The target was a DUF3013 family protein from Loigolactobacillus.

Target sequence: MKITMLDYLATQVADYAGEGQLDLNWDKKEHVFEITLSLTAQNKAGQEVTDVAGKLSTQDKIDFQDQILIYDEKRLDPAAVAEDYLALLPFSGKTGLAQQTIDGLFAYLPEVMADGLSDLMAFLNEDTVTTFELKWQPRVFEQQVAAQGPIKATDYLAYPRY

Starting minibinder sequence: MIEEDYERLLYLLRDNPELQEALRKVREIAEGGESSGHNREWMRYNQKILSYVKDDPELRELYDRVGDYFRRLRREARRFRIR

The predicted pose of the binder on its target:
């Protein structure tokens, strides 16, 4: 039995040992996966923070979430969801994703989350920092994928059948 | 300004009430300020409209202008701000 891109993504999410928390969701109907990136930080200064939903919060703990969309390029035009996600990663229908792409993603995510936590702490503690969001740098991601080596047809992990 | 483009797009979709409703929902979601709770609906509504307008350059350009405004609102909803 061949391992699928779902199996491999789930393993990588479960093995994640960096800052914050990752969660994987598979929408079978839409043929998408979402990776939710969650950070929590202490709001010791009692700052009034408008969250991603526009809701004002002064709680002692501040939770921030963002998402990465992994989508089927044969089903979804990414223009339909531009700006809704931290990043959009295409896969090739039933062929799925190369293992190196997933390896590169999970090599990069610890940096995204560590930098994100540092930026969130600066946002909460420094008067001159008035906004916060996670940062995704496509060139850094691409370098991480390239570092995994050349991609061959046999390296593709198929989209799951159900 | 965006209101004029939005109303013109609604008018040009007048023979397709389902697409008009999709556009109204897209606006409602964008102006509501919550991105994560509506991503699937946003995806479906925009894909429906995009599939219809993509081969008509005039409609596509209008959709892009209206859509760019709503997408900017969604982008801003993904960040924290201090009051």
């Amino acid at each position: 039995m061949k391992i699928t891109m779902l199996d491999y993504l789930a393993t990588q999410v479960a093995d994640y040992a960096g800052e914050g928390q990752l969660d994987l969701n598979w929408d079978k109907k839409e043929h998408v996966f979402e990776i939710t990136l969650s950070l929590t930080a202490q709001n010791k200064a009692g700052q009034e923070v408008t969250d991603v939903a526009g809701k004002l919060s002064t709680q002692d703990k501040i939770d921030f979430q963002d998402q990465i969309l992994i989508y089927d390029e044969k089903r979804l035009d990414p223009a339909a969801v531009a700006e809704d996600y931290l990043a959009l990663l295409p896969f090739s229908g039933k062929t799925g994703l190369a293992q190196q792409t997933i390896d590169g993603l999970f090599a990069y995510l610890p940096e995204v989350m560590a930098d994100g936590l540092s930026d969130l702490m600066a946002f909460l503690n420094e008067d001159t920092v008035t906004t916060f969001e996670l940062k995704w740098q496509p060139r850094v991601f691409e370098q991480q994928v390239a570092a995994q080596g050349p991609i061959k047809a046999t390296d593709y992990l198929a989209y799951p059948r159900y | 300004m965006i209101e004029e483009d939005y109303e013109r797009l609604l008018y040009l979709l007048r023979d397709n009430p389902e697409l008009q409703e999709a556009l109204r929902k897209v606006r409602e979601i964008a102006e509501g300020g919550e991105s994560s709770g509506h991503n699937r609906e946003w995806m479906r509504y925009n894909q429906k409209i995009l599939s219809y307008v993509k081969d008509d350059p005039e409609l596509r350009e209008l959709y892009d202008r209206v859509g760019d405004y709503f997408r900017r609102l969604r982008r801003e909803a993904r960040r924290f701000r201090i009051r």

Every structure described here, and every effect of a sequence change, was predicted by computation rather than measured.

## Candidate 1: S36→V and L50→I

In the starting binder, loop residue S36 had no consistent contact with the target, while L50, in the third helix, lay against target D77. Together the two changes had a positive predicted effect, and this candidate became the current lead. V36 rested on the target's strand residues Q65, D66 and Q67, whereas I50 only grazed target A80. Valine's added nonpolar surface may have helped, but this comparison could not divide the credit.

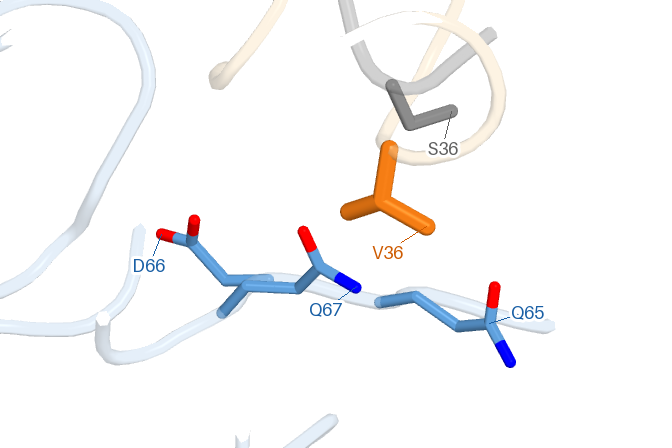
S36→V near target Q65, D66 and Q67, with the old side chain in gray, the new one in orange and target residues in blue. Here and below, any dashes link polar atoms that lie close in one sampled model; the text follows the consensus of the predictions, so the two can differ.

## Candidate 2: R40→H

Binder R40, in the third helix, lay against the target's strand residues D27 and E34 and formed salt bridges with both. The predicted effect of histidine was strongly negative, and no reliable bound arrangement emerged. Histidine is shorter than arginine and mostly uncharged at neutral pH, so it probably could not maintain those ion pairs.

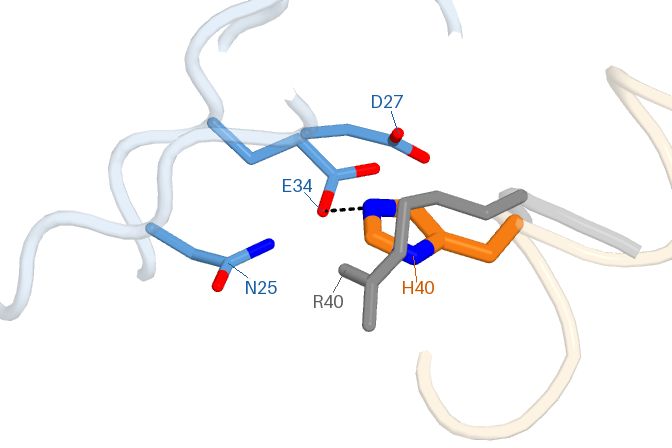
R40→H with target N25, D27 and E34.

## Candidate 3: I50→Y

In the current lead, I50 made only glancing contact with target A80. Tyrosine had a large negative predicted effect, leaving the binder's placement uncertain. Losing so light a contact hardly explained this. Since both leucine and isoleucine had been accommodated, the larger aromatic ring may have crowded the interface or disturbed the binder's own packing.

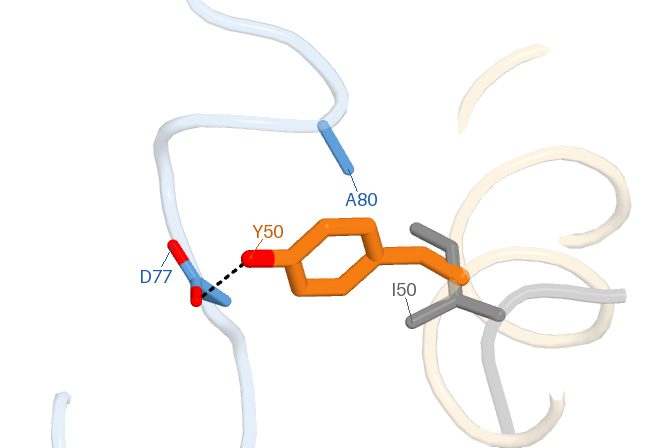
I50→Y beside target D77 and A80.

## Candidate 4: R83→Q

The binder's last residue, R83, just brushed target E48 and T50. With glutamine the predicted effect was positive, and the change was carried forward. Q83 settled against target L56, and elsewhere binder E34 gained contact with target A53 and binder F80 with target D51. The arginine had formed no salt bridge, so a shorter, neutral side chain perhaps fitted the end of the tail at little cost.

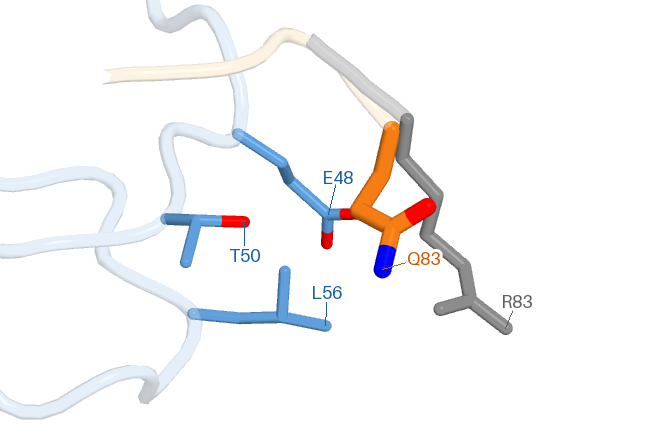
R83→Q near target E48, T50 and L56.

## Candidate 5: F80→I

F80, in the binder's tail, nestled among target T50, D51, I62, D63, F64, L120, F123 and F132, and its backbone hydrogen-bonded to that of F132. The predicted effect of isoleucine was essentially neutral, so the current lead kept phenylalanine. I80 no longer reached I62, D63 or L120, but retained the other contacts and the backbone bond. A fairly large hydrophobic side chain apparently sufficed here, even without a ring.

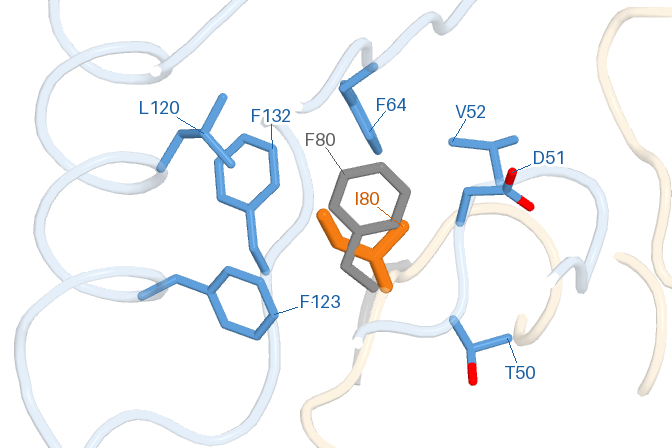
F80→I among target T50, D51, V52, F64, L120, F123 and F132.

## Candidate 6: V36→S

This change restored the original serine where binder V36 had rested on target Q65, D66 and Q67. Its predicted effect was negative, and valine stayed. S36 again found no lasting contact, and binder N39 lost a hydrogen bond to the backbone of target D84, although binder I50 gained some packing. Because position 36 alone had changed, the result supported a contribution from valine in candidate 1, probably through its packing on the target strand.

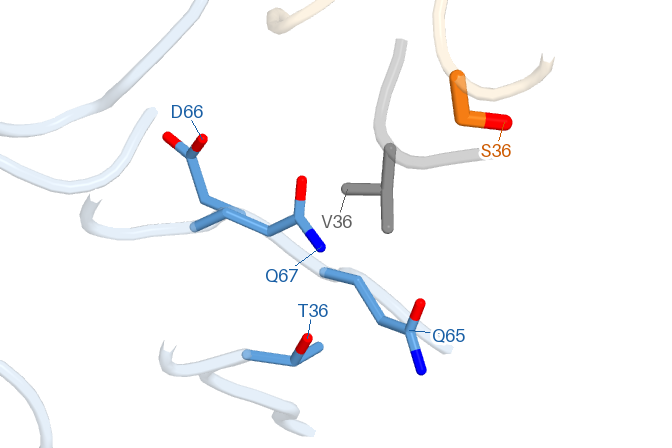
V36→S beside target T36, Q65, D66 and Q67.

## Candidate 7: R75→Q

From the binder's fourth helix, R75 lay against target E83 and formed salt bridges with E83 and E133. Glutamine produced a strongly negative predicted effect. Q75 still touched E83, but both salt bridges were gone. Contact alone therefore seemed insufficient, and this site probably depended on a positive charge to complement the target's glutamates.

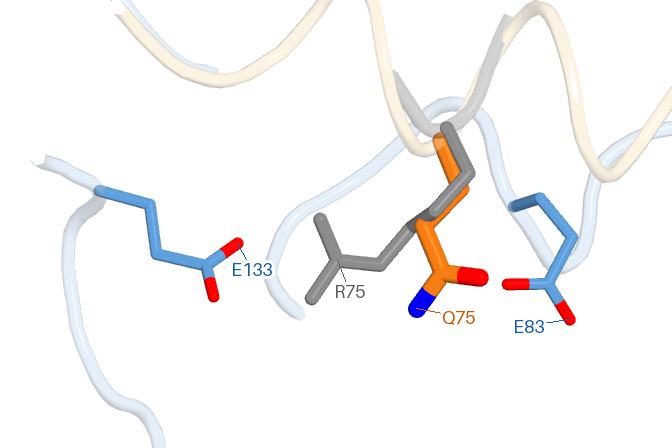
R75→Q with target E83 and E133.

## Candidate 8: R74→W

The neighboring binder residue, R74, leaned on target D84 and formed a salt bridge with it. For tryptophan the predicted effect was sharply negative, with no dependable model of the complex. A rigid, uncharged indole could offer packing surface but no ion pair, and its bulk may also have fitted poorly beside the aspartate.

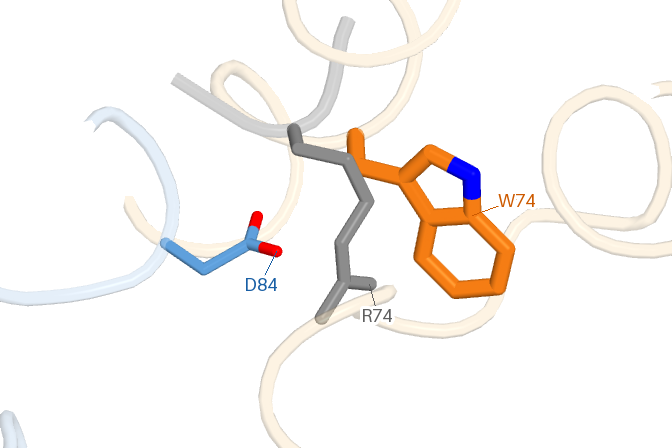
R74→W next to target D84.

## Candidate 9: G33→L

G33, in a binder loop, made only marginal contact with target V52 and G54. The change had a large negative predicted effect. L33 merely skimmed V52, while binder E34 lost its contact with target A53 and binder Q83 gained a hydrogen bond to target T50. These small shifts did not explain the size of the effect. Glycine may have allowed a loop conformation that leucine could not readily adopt.

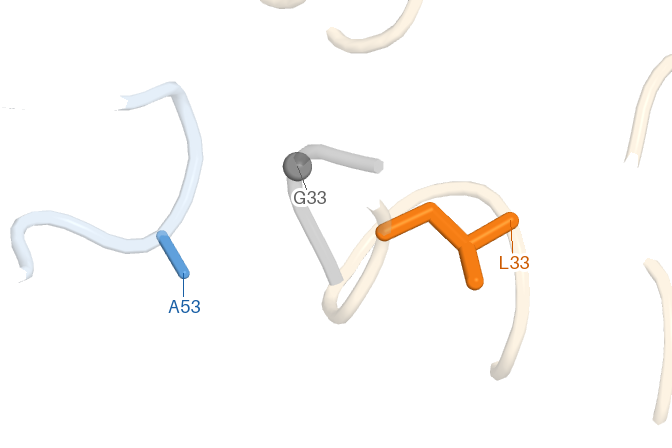
G33→L near target A53.

## Candidate 10: F80→N and Q83→M

Binder F80 occupied the largely hydrophobic pocket lined by target I62, F64, L120, F123 and F132, and binder Q83 touched target L56. The combined predicted effect was strongly negative, and the binder could not be placed with confidence. Putting a polar asparagine into that pocket was a plausible cause, but the methionine was never tried alone and could not be ruled out.

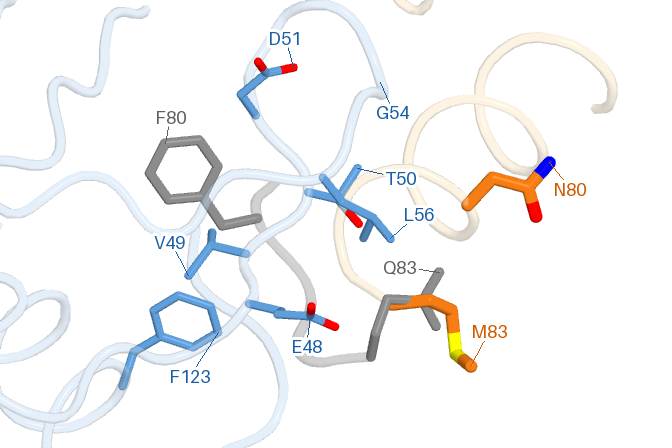
F80→N and Q83→M, laid onto the earlier design's pose, with target E48, V49, T50, D51, G54, L56 and F123.

## Candidate 11: R78→I

R78, at the end of the binder's fourth helix, formed a salt bridge with target D66 and lay against target D84. Isoleucine's predicted effect was heavily negative, and no trustworthy bound position was found. A short hydrophobic side chain could not pair with D66, and probably left these acidic residues without a suitable partner.

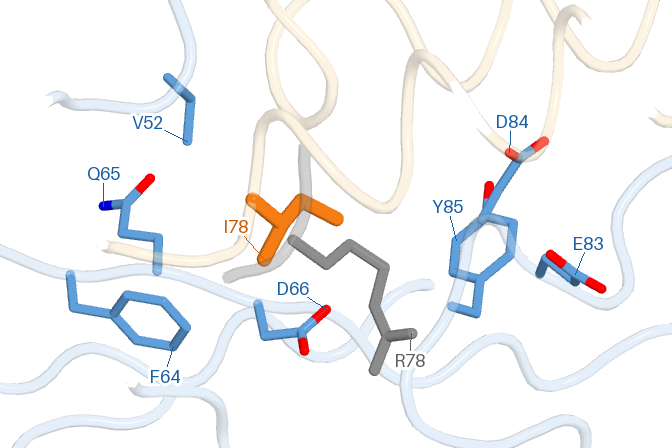
R78→I among target V52, F64, Q65, D66, E83, D84 and Y85.

## Candidate 12: F80→A

This change reduced binder F80, whose ring lay against target F64, F123, F132 and their neighbors, to a methyl side chain. A large negative predicted effect followed, with the complex left poorly defined. Alanine is nonpolar and could in principle keep the backbone hydrogen bond to target F132. Set beside the tolerated isoleucine, the result suggested that the pocket also needed enough volume to fill it.

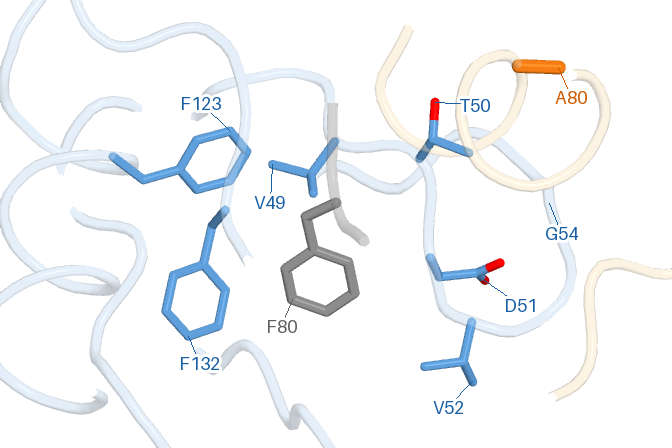
F80→A, laid onto the earlier design's pose, with target V49, T50, D51, V52, G54, F123 and F132.

## Candidate 13: R71→I

Binder R71, in the fourth helix, touched target A80 and E83 without forming a salt bridge. The predicted effect was strongly negative, and the binder's position became uncertain. The old contacts did not fully account for this. Arginine may have supplied useful charge near an acidic surface, or the β-branched isoleucine may have suited the helix less well.

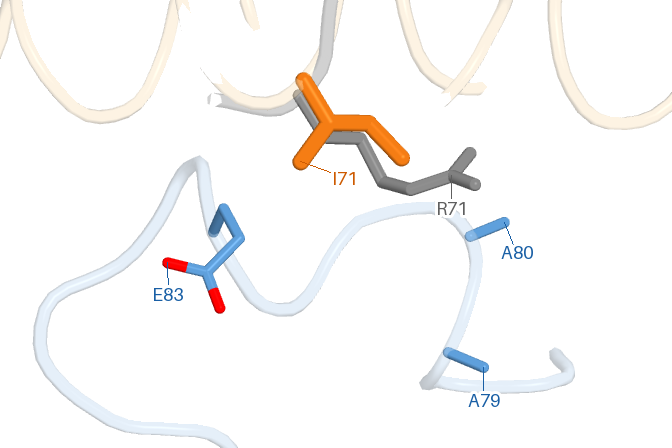
R71→I near target A79, A80 and E83.

## Candidate 14: W42→H

W42, in the binder's third helix, lay against target V81 and D84, and hydrogen-bonded to D84 and to the backbone of target A80. Histidine had a large positive predicted effect, making this candidate the current lead. H42 kept the packing and hydrogen bond with D84. Nearby, binder N46 formed a hydrogen bond to the A80 backbone, and binder I50 gained contact with target D77 and A79. The smaller ring may have let the helix seat better while preserving the polar interaction.

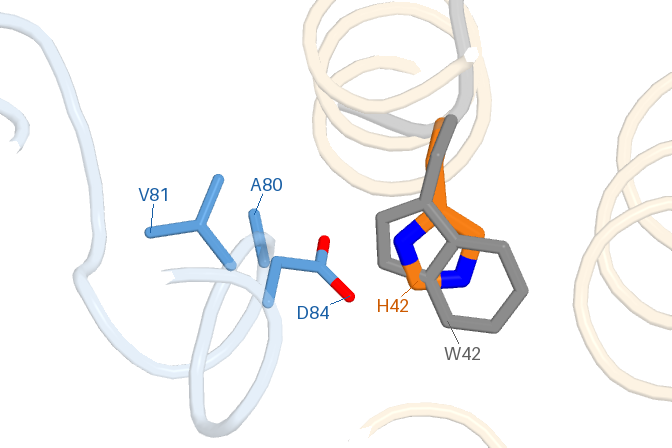
W42→H with target A80, V81 and D84.

## Candidate 15: F80→Q

In the current lead, binder F80 contacted target V49, D51, I62, D63, F64, L120, F123 and F132, and retained its backbone bond to F132. With glutamine, the predicted effect was strongly negative and no convincing complex formed. Glutamine offered more bulk than alanine, but its amide was probably costly to bury among nonpolar residues. Taken together, the variants at this position pointed to a need for both size and hydrophobicity.

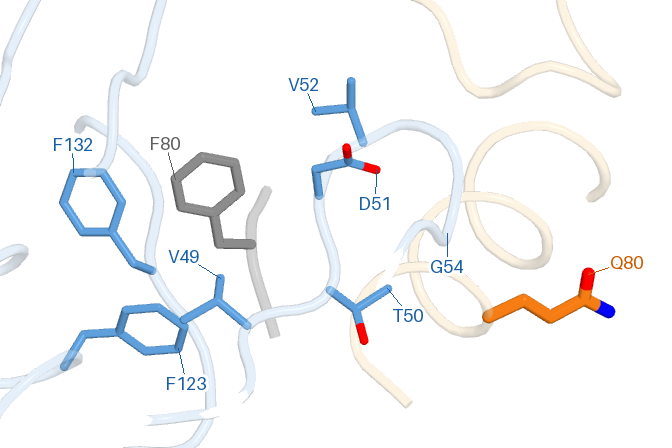
F80→Q, laid onto the earlier design's pose, with target V49, T50, D51, V52, G54, F123 and F132.

## Candidate 16: M43→R

Binder M43, in the third helix, lay against target E30, V32, L69, L76, V81 and Y85. The predicted effect of arginine was positive, and the change was kept. R43 retained the packing on E30, L69, L76 and V81, formed salt bridges with target D27, E30 and E34, and hydrogen-bonded to Y85. Binder R40 gave up its packing on D27 and E34 but kept its salt bridges. Arginine probably suited this mixed site because its hydrocarbon stem could cover nonpolar residues while its charged tip reached the acids.

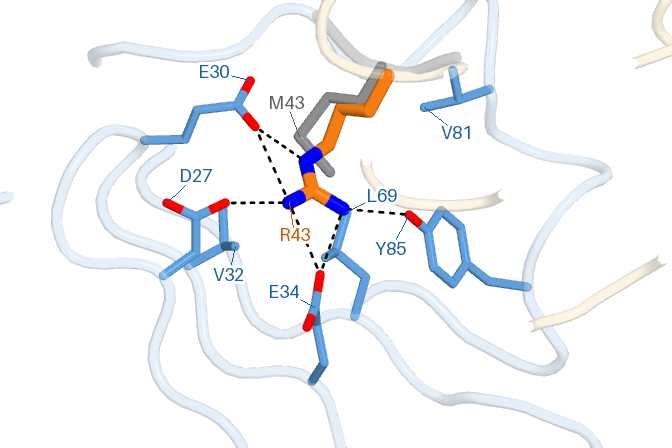
M43→R among target D27, E30, V32, E34, L69, V81 and Y85.

## The final design and the target's preferences

Candidate 16 was the best design overall, carrying S36→V, W42→H, M43→R, L50→I and R83→Q. Their combined predicted effect relative to the start was strongly positive, and the interface was modelled with confidence.

Final sequence: MIEEDYERLLYLLRDNPELQEALRKVREIAEGGESVGHNREHRRYNQKIISYVKDDPELRELYDRVGDYFRRLRREARRFRIQ

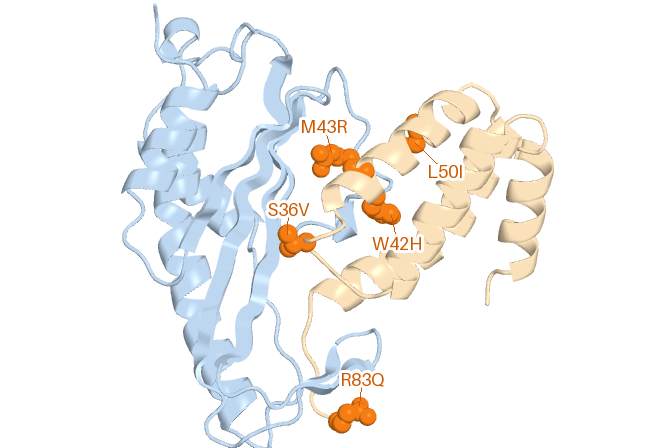
The whole final complex, with the target in pale blue, the binder in pale orange and the side chains that differ from the start as orange spheres.

Above all, the predictions favored long, positively charged side chains facing the target's acidic patches. Binder R40 and R43 served the cluster of target D27, E30 and E34, while binder R74 paired with target D84, R75 with E83 and E133, and R78 with D66. Arginine was also preferred to isoleucine at binder position 71. It was not favored everywhere, since glutamine did better at position 83, where arginine had no salt bridge.

The predictions also favored a sizeable hydrophobic anchor at binder position 80, either phenylalanine or isoleucine, in the pocket around target F64, F123 and F132. Backbone hydrogen bonds from the binder's tail to target T50, T130 and F132 accompanied that anchor. Elsewhere, valine was preferred to serine at binder position 36, against target Q65 to Q67, and the compact histidine to tryptophan at position 42, beside target D84.

The changes to avoid, by these predictions, were uncharged replacements for the arginines at binder positions 40, 71, 74, 75 and 78, a tiny or polar residue at 80, and added bulk such as leucine at 33 or tyrosine at 50, even though those last two positions had scarcely touched the target.